Engineer: The target is thioredoxin from Bacillales: MKELQENELESIKDDVYLLYLYTPFCGTCQLAAKMLSVAEEMLPGVAFYKNNVNYSPVFAKAFQIESVPCFLLFKDGKLVEKGYAFRSVSYLYELIKQKTSETSSM

The starting antibody Fv is: VH: EVQLVQSGAEVKKPGESLKISCKGSGYSFISSMIGWVRQMPGKGLEWMGDIQIFTSKTYYSEKFKVQVTISADKSISTAYLQWSSLKASDTAMYYCARTDGIAYRPYDYWGQGTLVTVSS VL: DIVMTQTPLSLSVTPGQPASISCRSSQSLLSFYGRNDLHWYLQKPGQSPQLLIYEVSKRFEGVPDRFSGSGSGTDFTLKISRVEAEDVGVYYCMQDVQRPPTFGQGTKVEIK

This is the structural model for those sequences.
């Protein structure tokens, strides 16, 4: 996952992306990052970014980030998921597919 | 307390430029999206485009993408809809509406509308 | 683009009687992983649109419980259990499951 600083968060151009928020030396954050790295490989249509929330206070306030680890999932400018529970790689994969899938044609 | 206040009515001639505004207050403007919706006299609602404020990323209807520009100024919590060259067929009511970036309510609050009249 | 078709386009209702408005999408609003981002708006005479129902069935703040929404896939319904004079206006459904978001053509509700 590519690291972004707070000012770079405003420059994301992707239509579908996940933003992972963490702090250094957070044990649960290290596990979450590992799960997201596997999910990233399974989801080439979704851009994955990470941000050290200690250096993003304006962003954290605006998006009401209450704890870490946290992920934000955006689709076409819409925040479609804010989550604090990572559970498993399968869980993350299915959730991201559910929230970012296009509709079926009839 | 959420409010979207639009700029006042405009009377213009064909070929003139115009920039109308939508100012948001009472909520986190940067985490939201602002959409623009046209309503021609006696007609339904047409989505024109929107902007994700945080990234300034814009999305346009194919019908409107070469006719208008959507922008925002985060420092004053204001979104804009702009024409470089108005046509008589642009005579309509224009609404801004927000999508809540935190609680997920699409177009949950609307501005009062800006009436644009384009006539020679 | 997903076309949203409303029926009826006009509805004249005696006060206190129920009303029902149908909205049909040109393709399923469900993907393999499921989404139902279908919403309802009311535009009262001379006013801006206002959100009534979001995500098929969730009432927005301050919306009376006489309004209810239901449906899935391609077929959605807005019901008003007892129409009041303040319910007069044009009702629109809208999908934002995929871009571009699209509105139905509107249903005008009047009191007779």
């Amino acid at each position: 996952m590519k690291e972004l600083q707070e000012n770079e968060l405003e420059s994301i151009k992707d239509d579908v992306y996940l933003l992972y928020l963490y702090t250094p030396f957070c044990g649960t954050c290290q596990l979450a990052a590992k799960m997201l790295s596997v999910a990233e490989e399974m989801l080439p249509g979704v851009a994955f970014y990470k941000n050290n929330v200690n250096y993003s206070p304006v962003f954290a306030k605006a998006f009401q980030i209450e704890s870490v680890p946290c992920f934000l999932l955006f689709k076409d400018g819409k925040l479609v998921e804010k989550g604090y529970a990572f559970r498993s790689v399968s869980y993350l994969y299915e959730l991201i597919k559910q929230k970012t899938s296009e509709t079926s044609s009839m | 307390e959420v409010q979207l206040v639009q700029s006042g009515a405009e009377v213009k001639k064909p070929g003139e430029s115009l920039k109308i505004s939508c100012k948001g207050s009472g909520y986190s403007f940067i985490s939201s999206m602002i959409g623009w919706v046209r309503q021609m006299p006696g007609k339904g609602l047409e989505w024109m485009g929107d902007i994700q404020i945080f990234t300034s990323k814009t999305y346009y209807s194919e019908k409107f993408k070469v006719q208008v520009t959507i922008s925002a100024d985060k420092s004053i919590s204001t979104a804009y809809l702009q024409w470089s060259s108005l046509k008589a067929s642009d005579t309509a009511m224009y609404y801004c509406a927000r999508t809540d970036g935190i609680a997920y309510r699409p177009y949950d609050y609307w501005g009062q509308g800006t009436l644009v009249t384009v006539s020679s | 683009d997903i076309v949203m078709t409303q029926t009826p386009l006009s509805l004249s209702v005696t006060p206190g009687q129920p009303a029902s408005i149908s909205c049909r999408s040109s393709q399923s609003l469900l993907s393999f992983y499921g989404r139902n981002d279908l919403h309802w708006y009311l535009q009262k005479p001379g006013q801006s649109p206002q959100l009534l129902i979001y995500e098929v069935s969730k009432r927005f703040e301050g919306v009376p419980d006489r309004f209810s929404g239901s449906g899935s896939g391609t077929d959605f319904t807005l019901k008003i259990s007892r129409v009041e004079a303040e319910d007069v206006g044009v009702y629109y459904c809208m999908q934002d499951v995929q871009r571009p978001p699209t509105f139905g053509q509107g249903t005008k509700v009047e009191i007779k």

Analyst: Every structure and binding outcome here is a computer prediction, not a measurement.

Engineer: Numbering each chain sequentially, the first trial is heavy-chain I102V in CDR-H3, where isoleucine rests against target Q64. What happens?

Analyst: Computed binding is about the same, so the start remains the reference. Valine touches target F63 and Q64, and light-chain Y33 picks up target L95. Isoleucine's extra carbon appears dispensable.

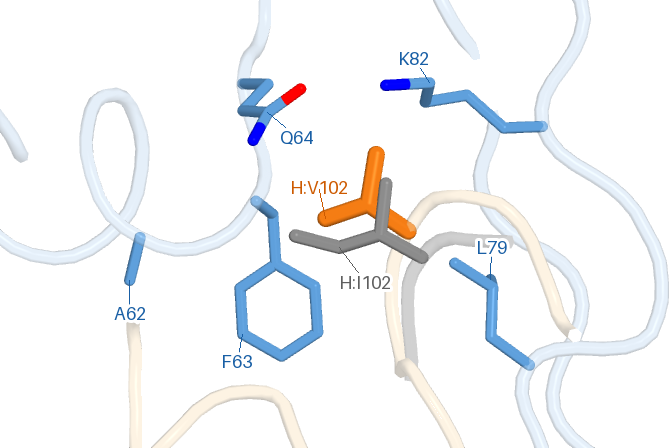
Heavy-chain I102V, with the old side chain gray, the new one orange, and target residues including F63 and Q64 blue. In every panel, a dashed line is a polar contact in that particular model; the text follows the consensus of the predictions, so the two can differ.

Engineer: Light-chain Y33 in CDR-L1 lies against target Q98. How does Y33L fare?

Analyst: It ranks worse. The variant has no reliable pose, so its contacts are unknown. Leucine may be a poor substitute for a flat ring against the glutamine.

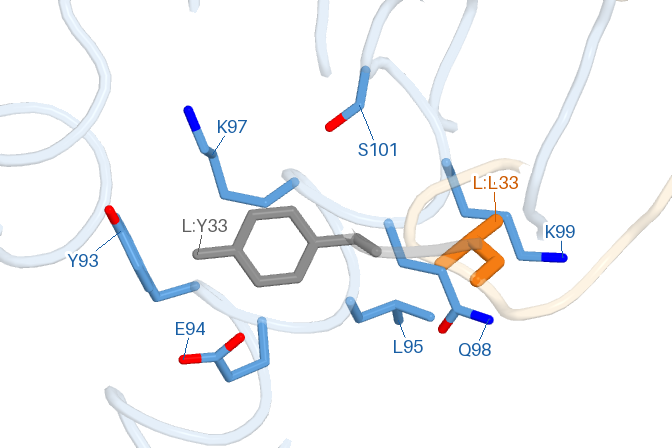
Light-chain Y33L overlaid on the earlier pose, near target L95, Q98 and K99.

Engineer: Next door, light-chain F32 only grazes target S104. What about F32N?

Analyst: This swap is predicted to strengthen binding and joins the reference. Asparagine makes no lasting target contact, so the contacts don't explain the gain. A polar residue may suit the spot better than a largely unused hydrophobic ring.

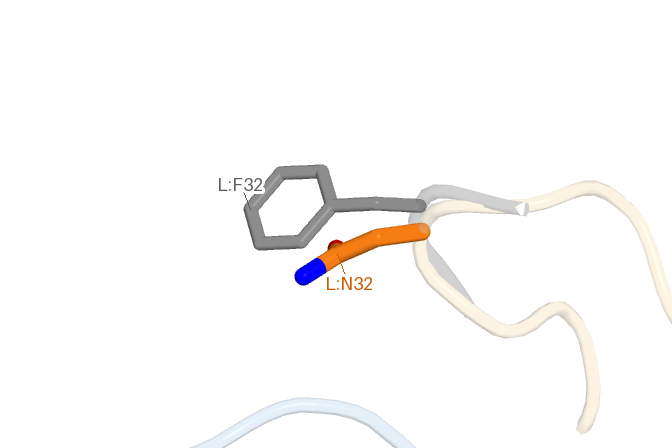
Light-chain F32N, with no target residue near enough to draw.

Engineer: Light-chain P101 in CDR-L3 has no consistent contact with the target. What does P101Y do?

Analyst: Computed binding goes up, and the reference now carries both F32N and P101Y. Tyrosine lies against target K78 and hydrogen-bonds to it, probably helping because it offers reach and a hydroxyl that proline lacks. Elsewhere, the heavy-chain T55 backbone gains a hydrogen bond to target K13, and light-chain N32 gains one to the backbone of target S101. Heavy-chain M33 loses touch with target K78, as does light-chain Y33 with target Q98.

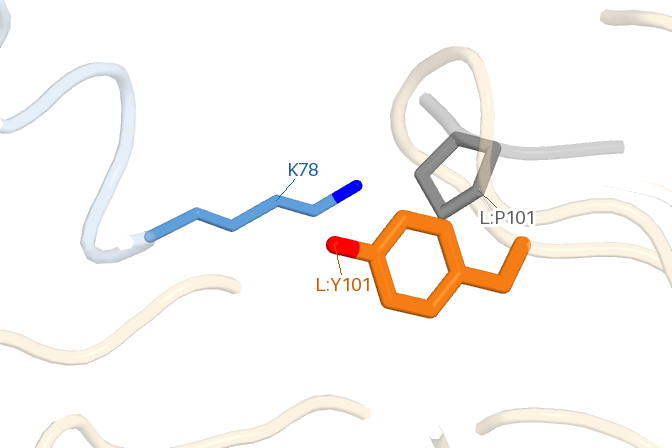
Light-chain P101Y beside target K78.

Engineer: Heavy-chain K57 in CDR-H2 forms a salt bridge with target D15 and a hydrogen bond to the backbone of target K13. And with K57I?

Analyst: That is expected to reduce affinity sharply, and no dependable pose emerges. Isoleucine has neither a charge nor a side-chain hydrogen-bond donor, so it presumably cannot replace either interaction.

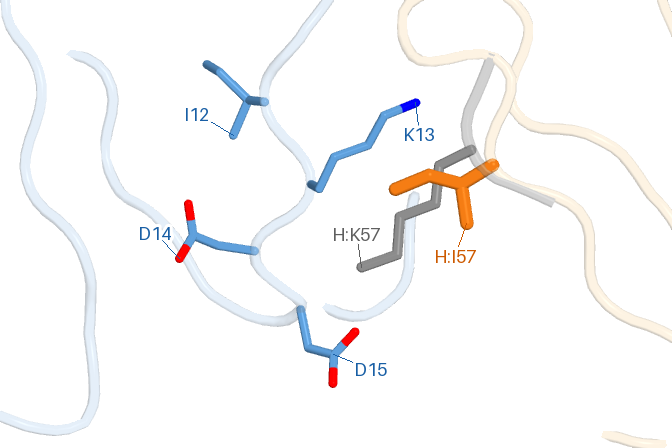
Heavy-chain K57I near target K13, D14 and D15.

Engineer: In the reference, light-chain N32 sits against target S101 and hydrogen-bonds to the target backbone at S101 and E102, while its own backbone bonds to target Q98. How does N32L compare?

Analyst: It ranks worse, and leucine keeps no stable target contact. Although close to asparagine in size, it lacks the amide, which suggests that polarity matters beside this target loop.

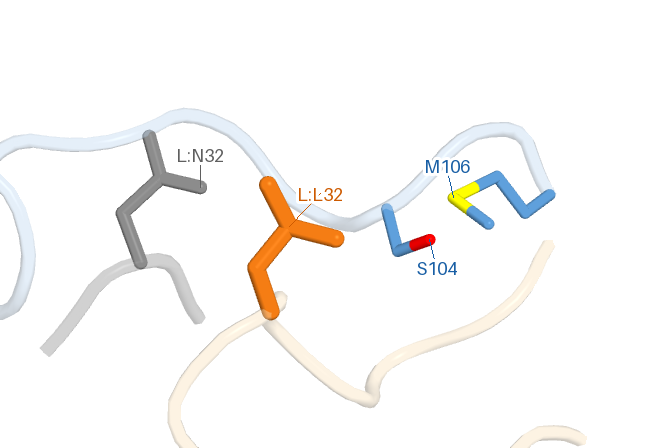
Light-chain N32L, with the earlier binder overlaid on the new pose, near target S104 and M106.

Engineer: Starting from the same asparagine and contacts, what about light-chain N32S?

Analyst: The ranking hardly moves, and the reference keeps asparagine. Serine touches target S101 and hydrogen-bonds to target K75 and the target backbone at K99 and S101. Light-chain Q98 also gains contact with target M106. Taken with phenylalanine and leucine, this points to a preference for a small polar side chain.

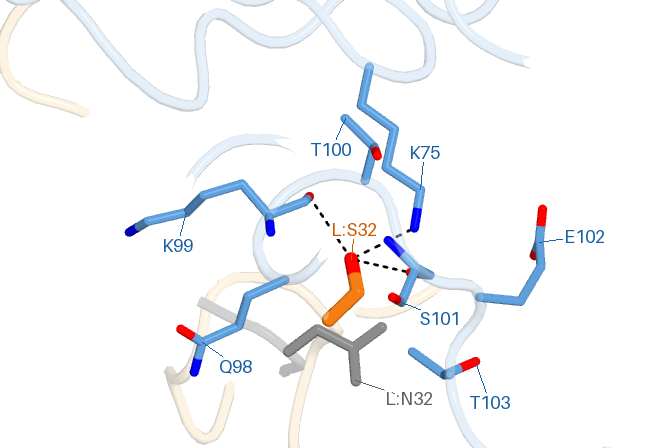
Light-chain N32S among target K75, K99, S101 and E102.

Engineer: Heavy-chain I102 now touches both F63 and Q64 on the target. What does I102V do in this setting?

Analyst: Again, predicted binding is essentially unchanged, and isoleucine stays. Valine keeps both contacts, so either branched hydrophobic residue seems adequate. The heavy-chain T55 backbone loses its bond to target K13 at no evident cost.

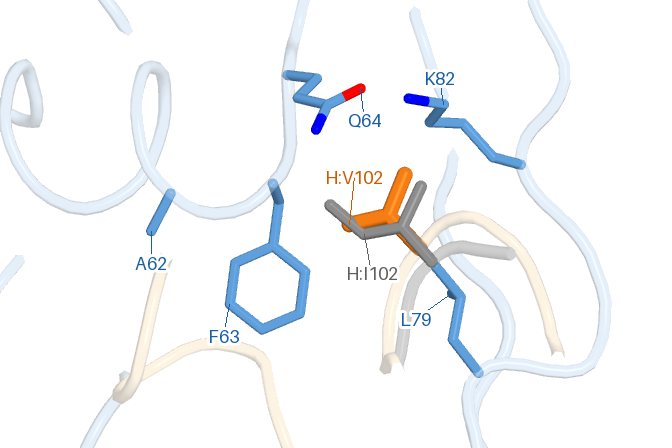
Heavy-chain I102V near target A62, F63 and Q64.

Engineer: Heavy-chain Q52 in CDR-H2 rests on target G77 and hydrogen-bonds to its backbone. What follows from Q52L?

Analyst: Computed binding goes down steeply. Leucine still touches target G77 but cannot make the hydrogen bond. Heavy-chain Y59 also loses its packing against target D76 and its bond to the G77 backbone, and light-chain Y101 loses its bond to target K78. The glutamine probably supports a wider polar network around this loop.

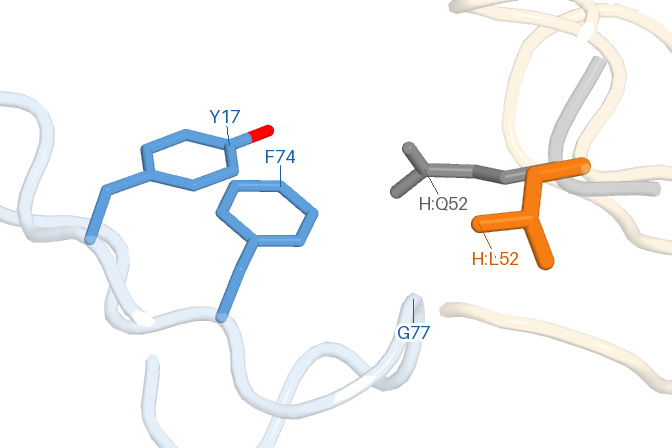
Heavy-chain Q52L with target Y17, F74 and G77.

Engineer: Heavy-chain Y59, also in CDR-H2, covers target D76 and G77 and bonds to the latter's backbone. How about Y59S?

Analyst: It ranks far worse. Serine makes no sustained contact with the target. It retains a hydroxyl, but likely falls short of the backbone, and it has no ring to lay over the loop.

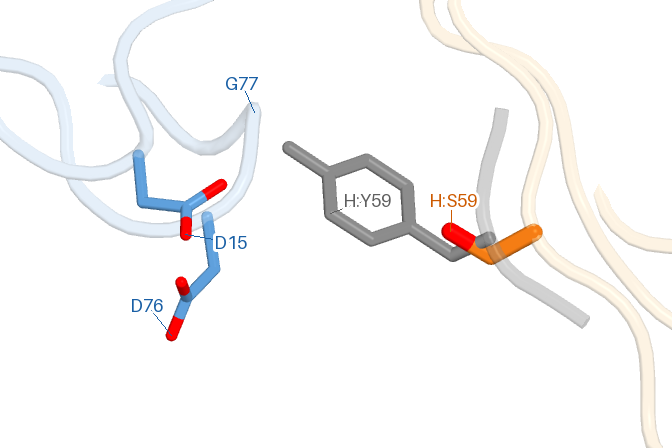
Heavy-chain Y59S with target D15, D76 and G77.

Engineer: Light-chain R99 in CDR-L3 hydrogen-bonds to the backbone of target D76. What is the prediction for R99K?

Analyst: The swap is predicted to weaken binding. Lysine merely brushes target D76, and the bond is gone. Positive charge alone seems insufficient; arginine's longer reach and broad guanidinium group may position a donor better.

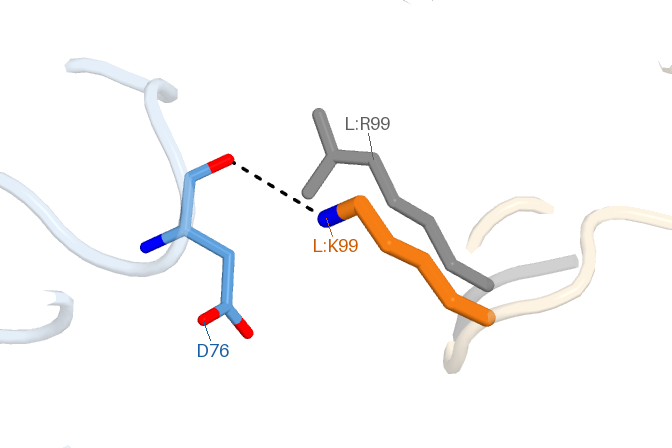
Light-chain R99K beside target D76.

Engineer: Back at heavy-chain Q52, with its packing and hydrogen bond at target G77, what does Q52F give?

Analyst: A far worse ranking, with no trustworthy pose to inspect. Like leucine, phenylalanine cannot supply glutamine's hydrogen bond, a plausible common cause. Its bulk may add to the problem.

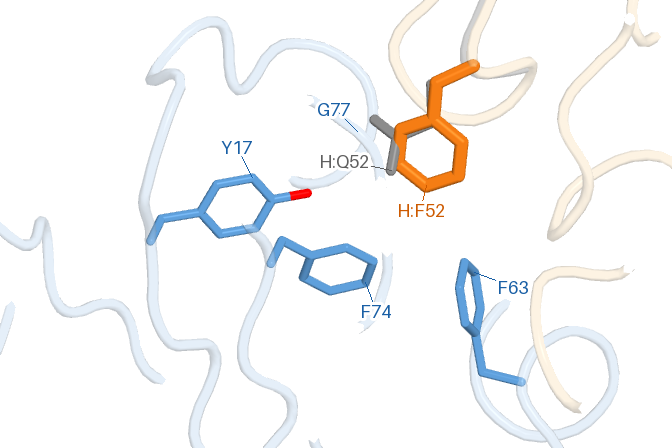
Heavy-chain Q52F with target Y17, F63, F74 and G77.

Engineer: Heavy-chain F54 in CDR-H2 nestles against target L9, E10, F59 and F63. How does F54S rank?

Analyst: Far worse, and the antibody cannot be placed with confidence. Those helical target residues form a largely hydrophobic patch that suits an aromatic ring. Small, polar serine would probably leave it uncovered.

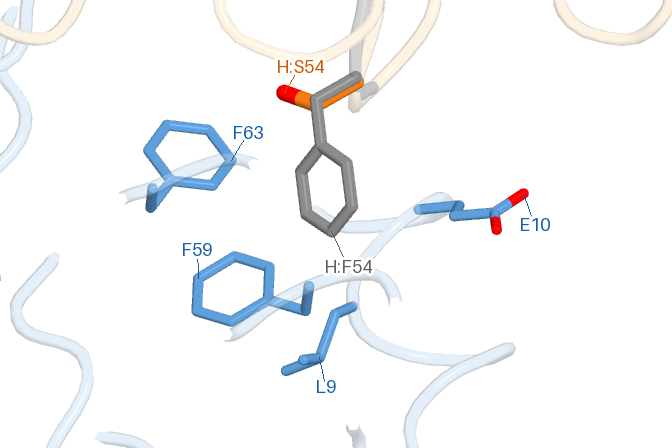
Heavy-chain F54S overlaid on the earlier pose, with target L9, E10, F59 and F63.

Engineer: Light-chain L30 in CDR-L1 makes only glancing contact with target T103. What about L30S?

Analyst: Computed binding stays about level, so the reference stands. Serine's contact is just as faint, suggesting that this side chain contributes little. The heavy-chain T55 backbone bond to target K13 disappears here too.

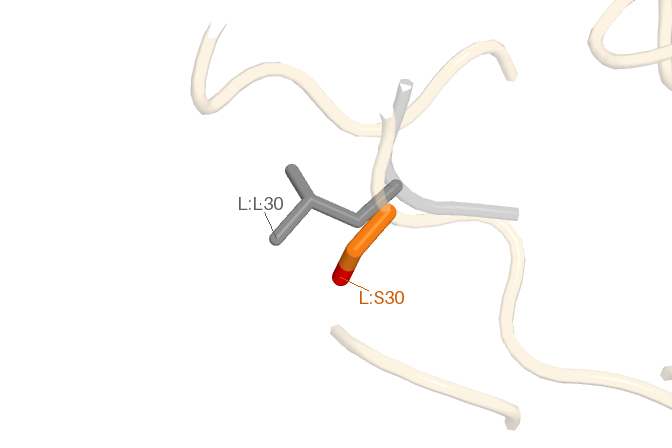
Light-chain L30S, with no target residue within drawing range.

Engineer: Heavy-chain M33 in CDR-H1 leans on target G77. What happens in the M33H trial?

Analyst: It is expected to reduce affinity. Histidine keeps that contact and adds a hydrogen bond to the target G77 backbone, but bonds are lost between light-chain Y101 and target K78, and between heavy-chain T55 and target K13. A rigid ring may accommodate its neighbors less well than flexible methionine, outweighing the added bond.

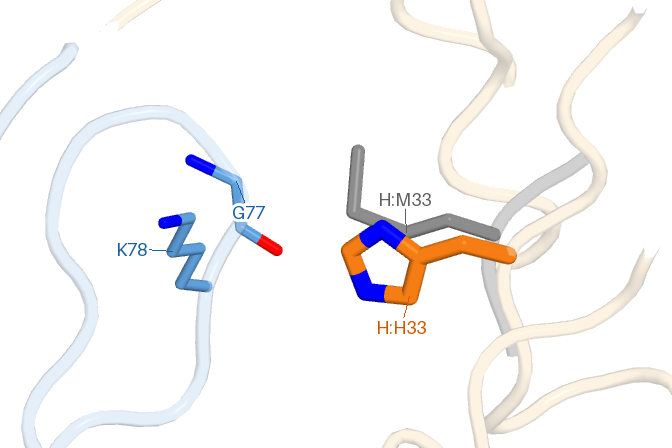
Heavy-chain M33H beside target G77 and K78.

Engineer: Heavy-chain T99 in CDR-H3 has no regular partner on the target. What does T99E do?

Analyst: It is expected to enhance affinity and enters the reference. Glutamate lies against target K78 and forms a salt bridge with it, so its added length and negative charge are the likely reason. Light-chain Y33 regains contact with target Q98, while the heavy-chain T55 backbone loses its bond to target K13.

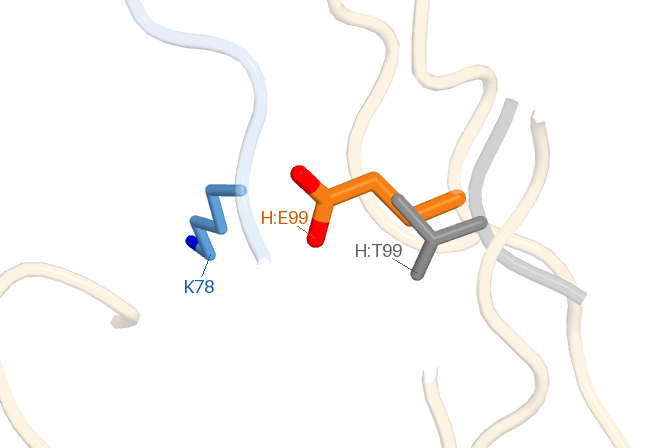
Heavy-chain T99E beside target K78.

Engineer: Which design ranks best overall?

Analyst: The one combining light-chain F32N and P101Y with heavy-chain T99E. It ranks far better than the start, and its interface is predicted with confidence.

Its sequence is: VH: EVQLVQSGAEVKKPGESLKISCKGSGYSFISSMIGWVRQMPGKGLEWMGDIQIFTSKTYYSEKFKVQVTISADKSISTAYLQWSSLKASDTAMYYCAREDGIAYRPYDYWGQGTLVTVSS VL: DIVMTQTPLSLSVTPGQPASISCRSSQSLLSNYGRNDLHWYLQKPGQSPQLLIYEVSKRFEGVPDRFSGSGSGTDFTLKISRVEAEDVGVYYCMQDVQRPYTFGQGTKVEIK

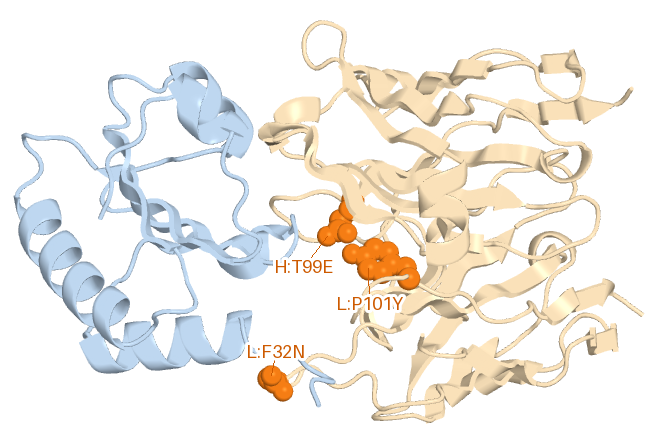
The whole final complex, with the target pale blue, the binder pale orange, and side chains that differ from the start as orange spheres.

Engineer: So what does this target want from a binder?

Analyst: The predictions favor close polar contacts around the target loop from D76 to K78. Target K78 takes salt bridges from acidic heavy-chain E99 and light-chain D96, plus a hydrogen bond from light-chain Y101. The loop's backbone calls for donors with enough reach: heavy-chain Q52 and Y59 and light-chain R99. Alongside them, methionine is preferred to histidine at heavy-chain 33.

They also favor an aromatic ring at heavy-chain 54 against target L9, F59 and F63, and a positive donor at heavy-chain 57 facing target D15. Near the target's C-terminal end, light-chain 32 suits small, polar asparagine or serine, and light-chain 33 prefers tyrosine to leucine. Heavy-chain 102 tolerates valine, and light-chain 30 tolerates serine.

The largest predicted losses all arise in CDR-H2. They argue against replacing heavy-chain Q52 or K57 with hydrophobic residues, and against shrinking heavy-chain F54 or Y59 to serine. The predicted gains come at positions where the original side chain had little or no contact with the target.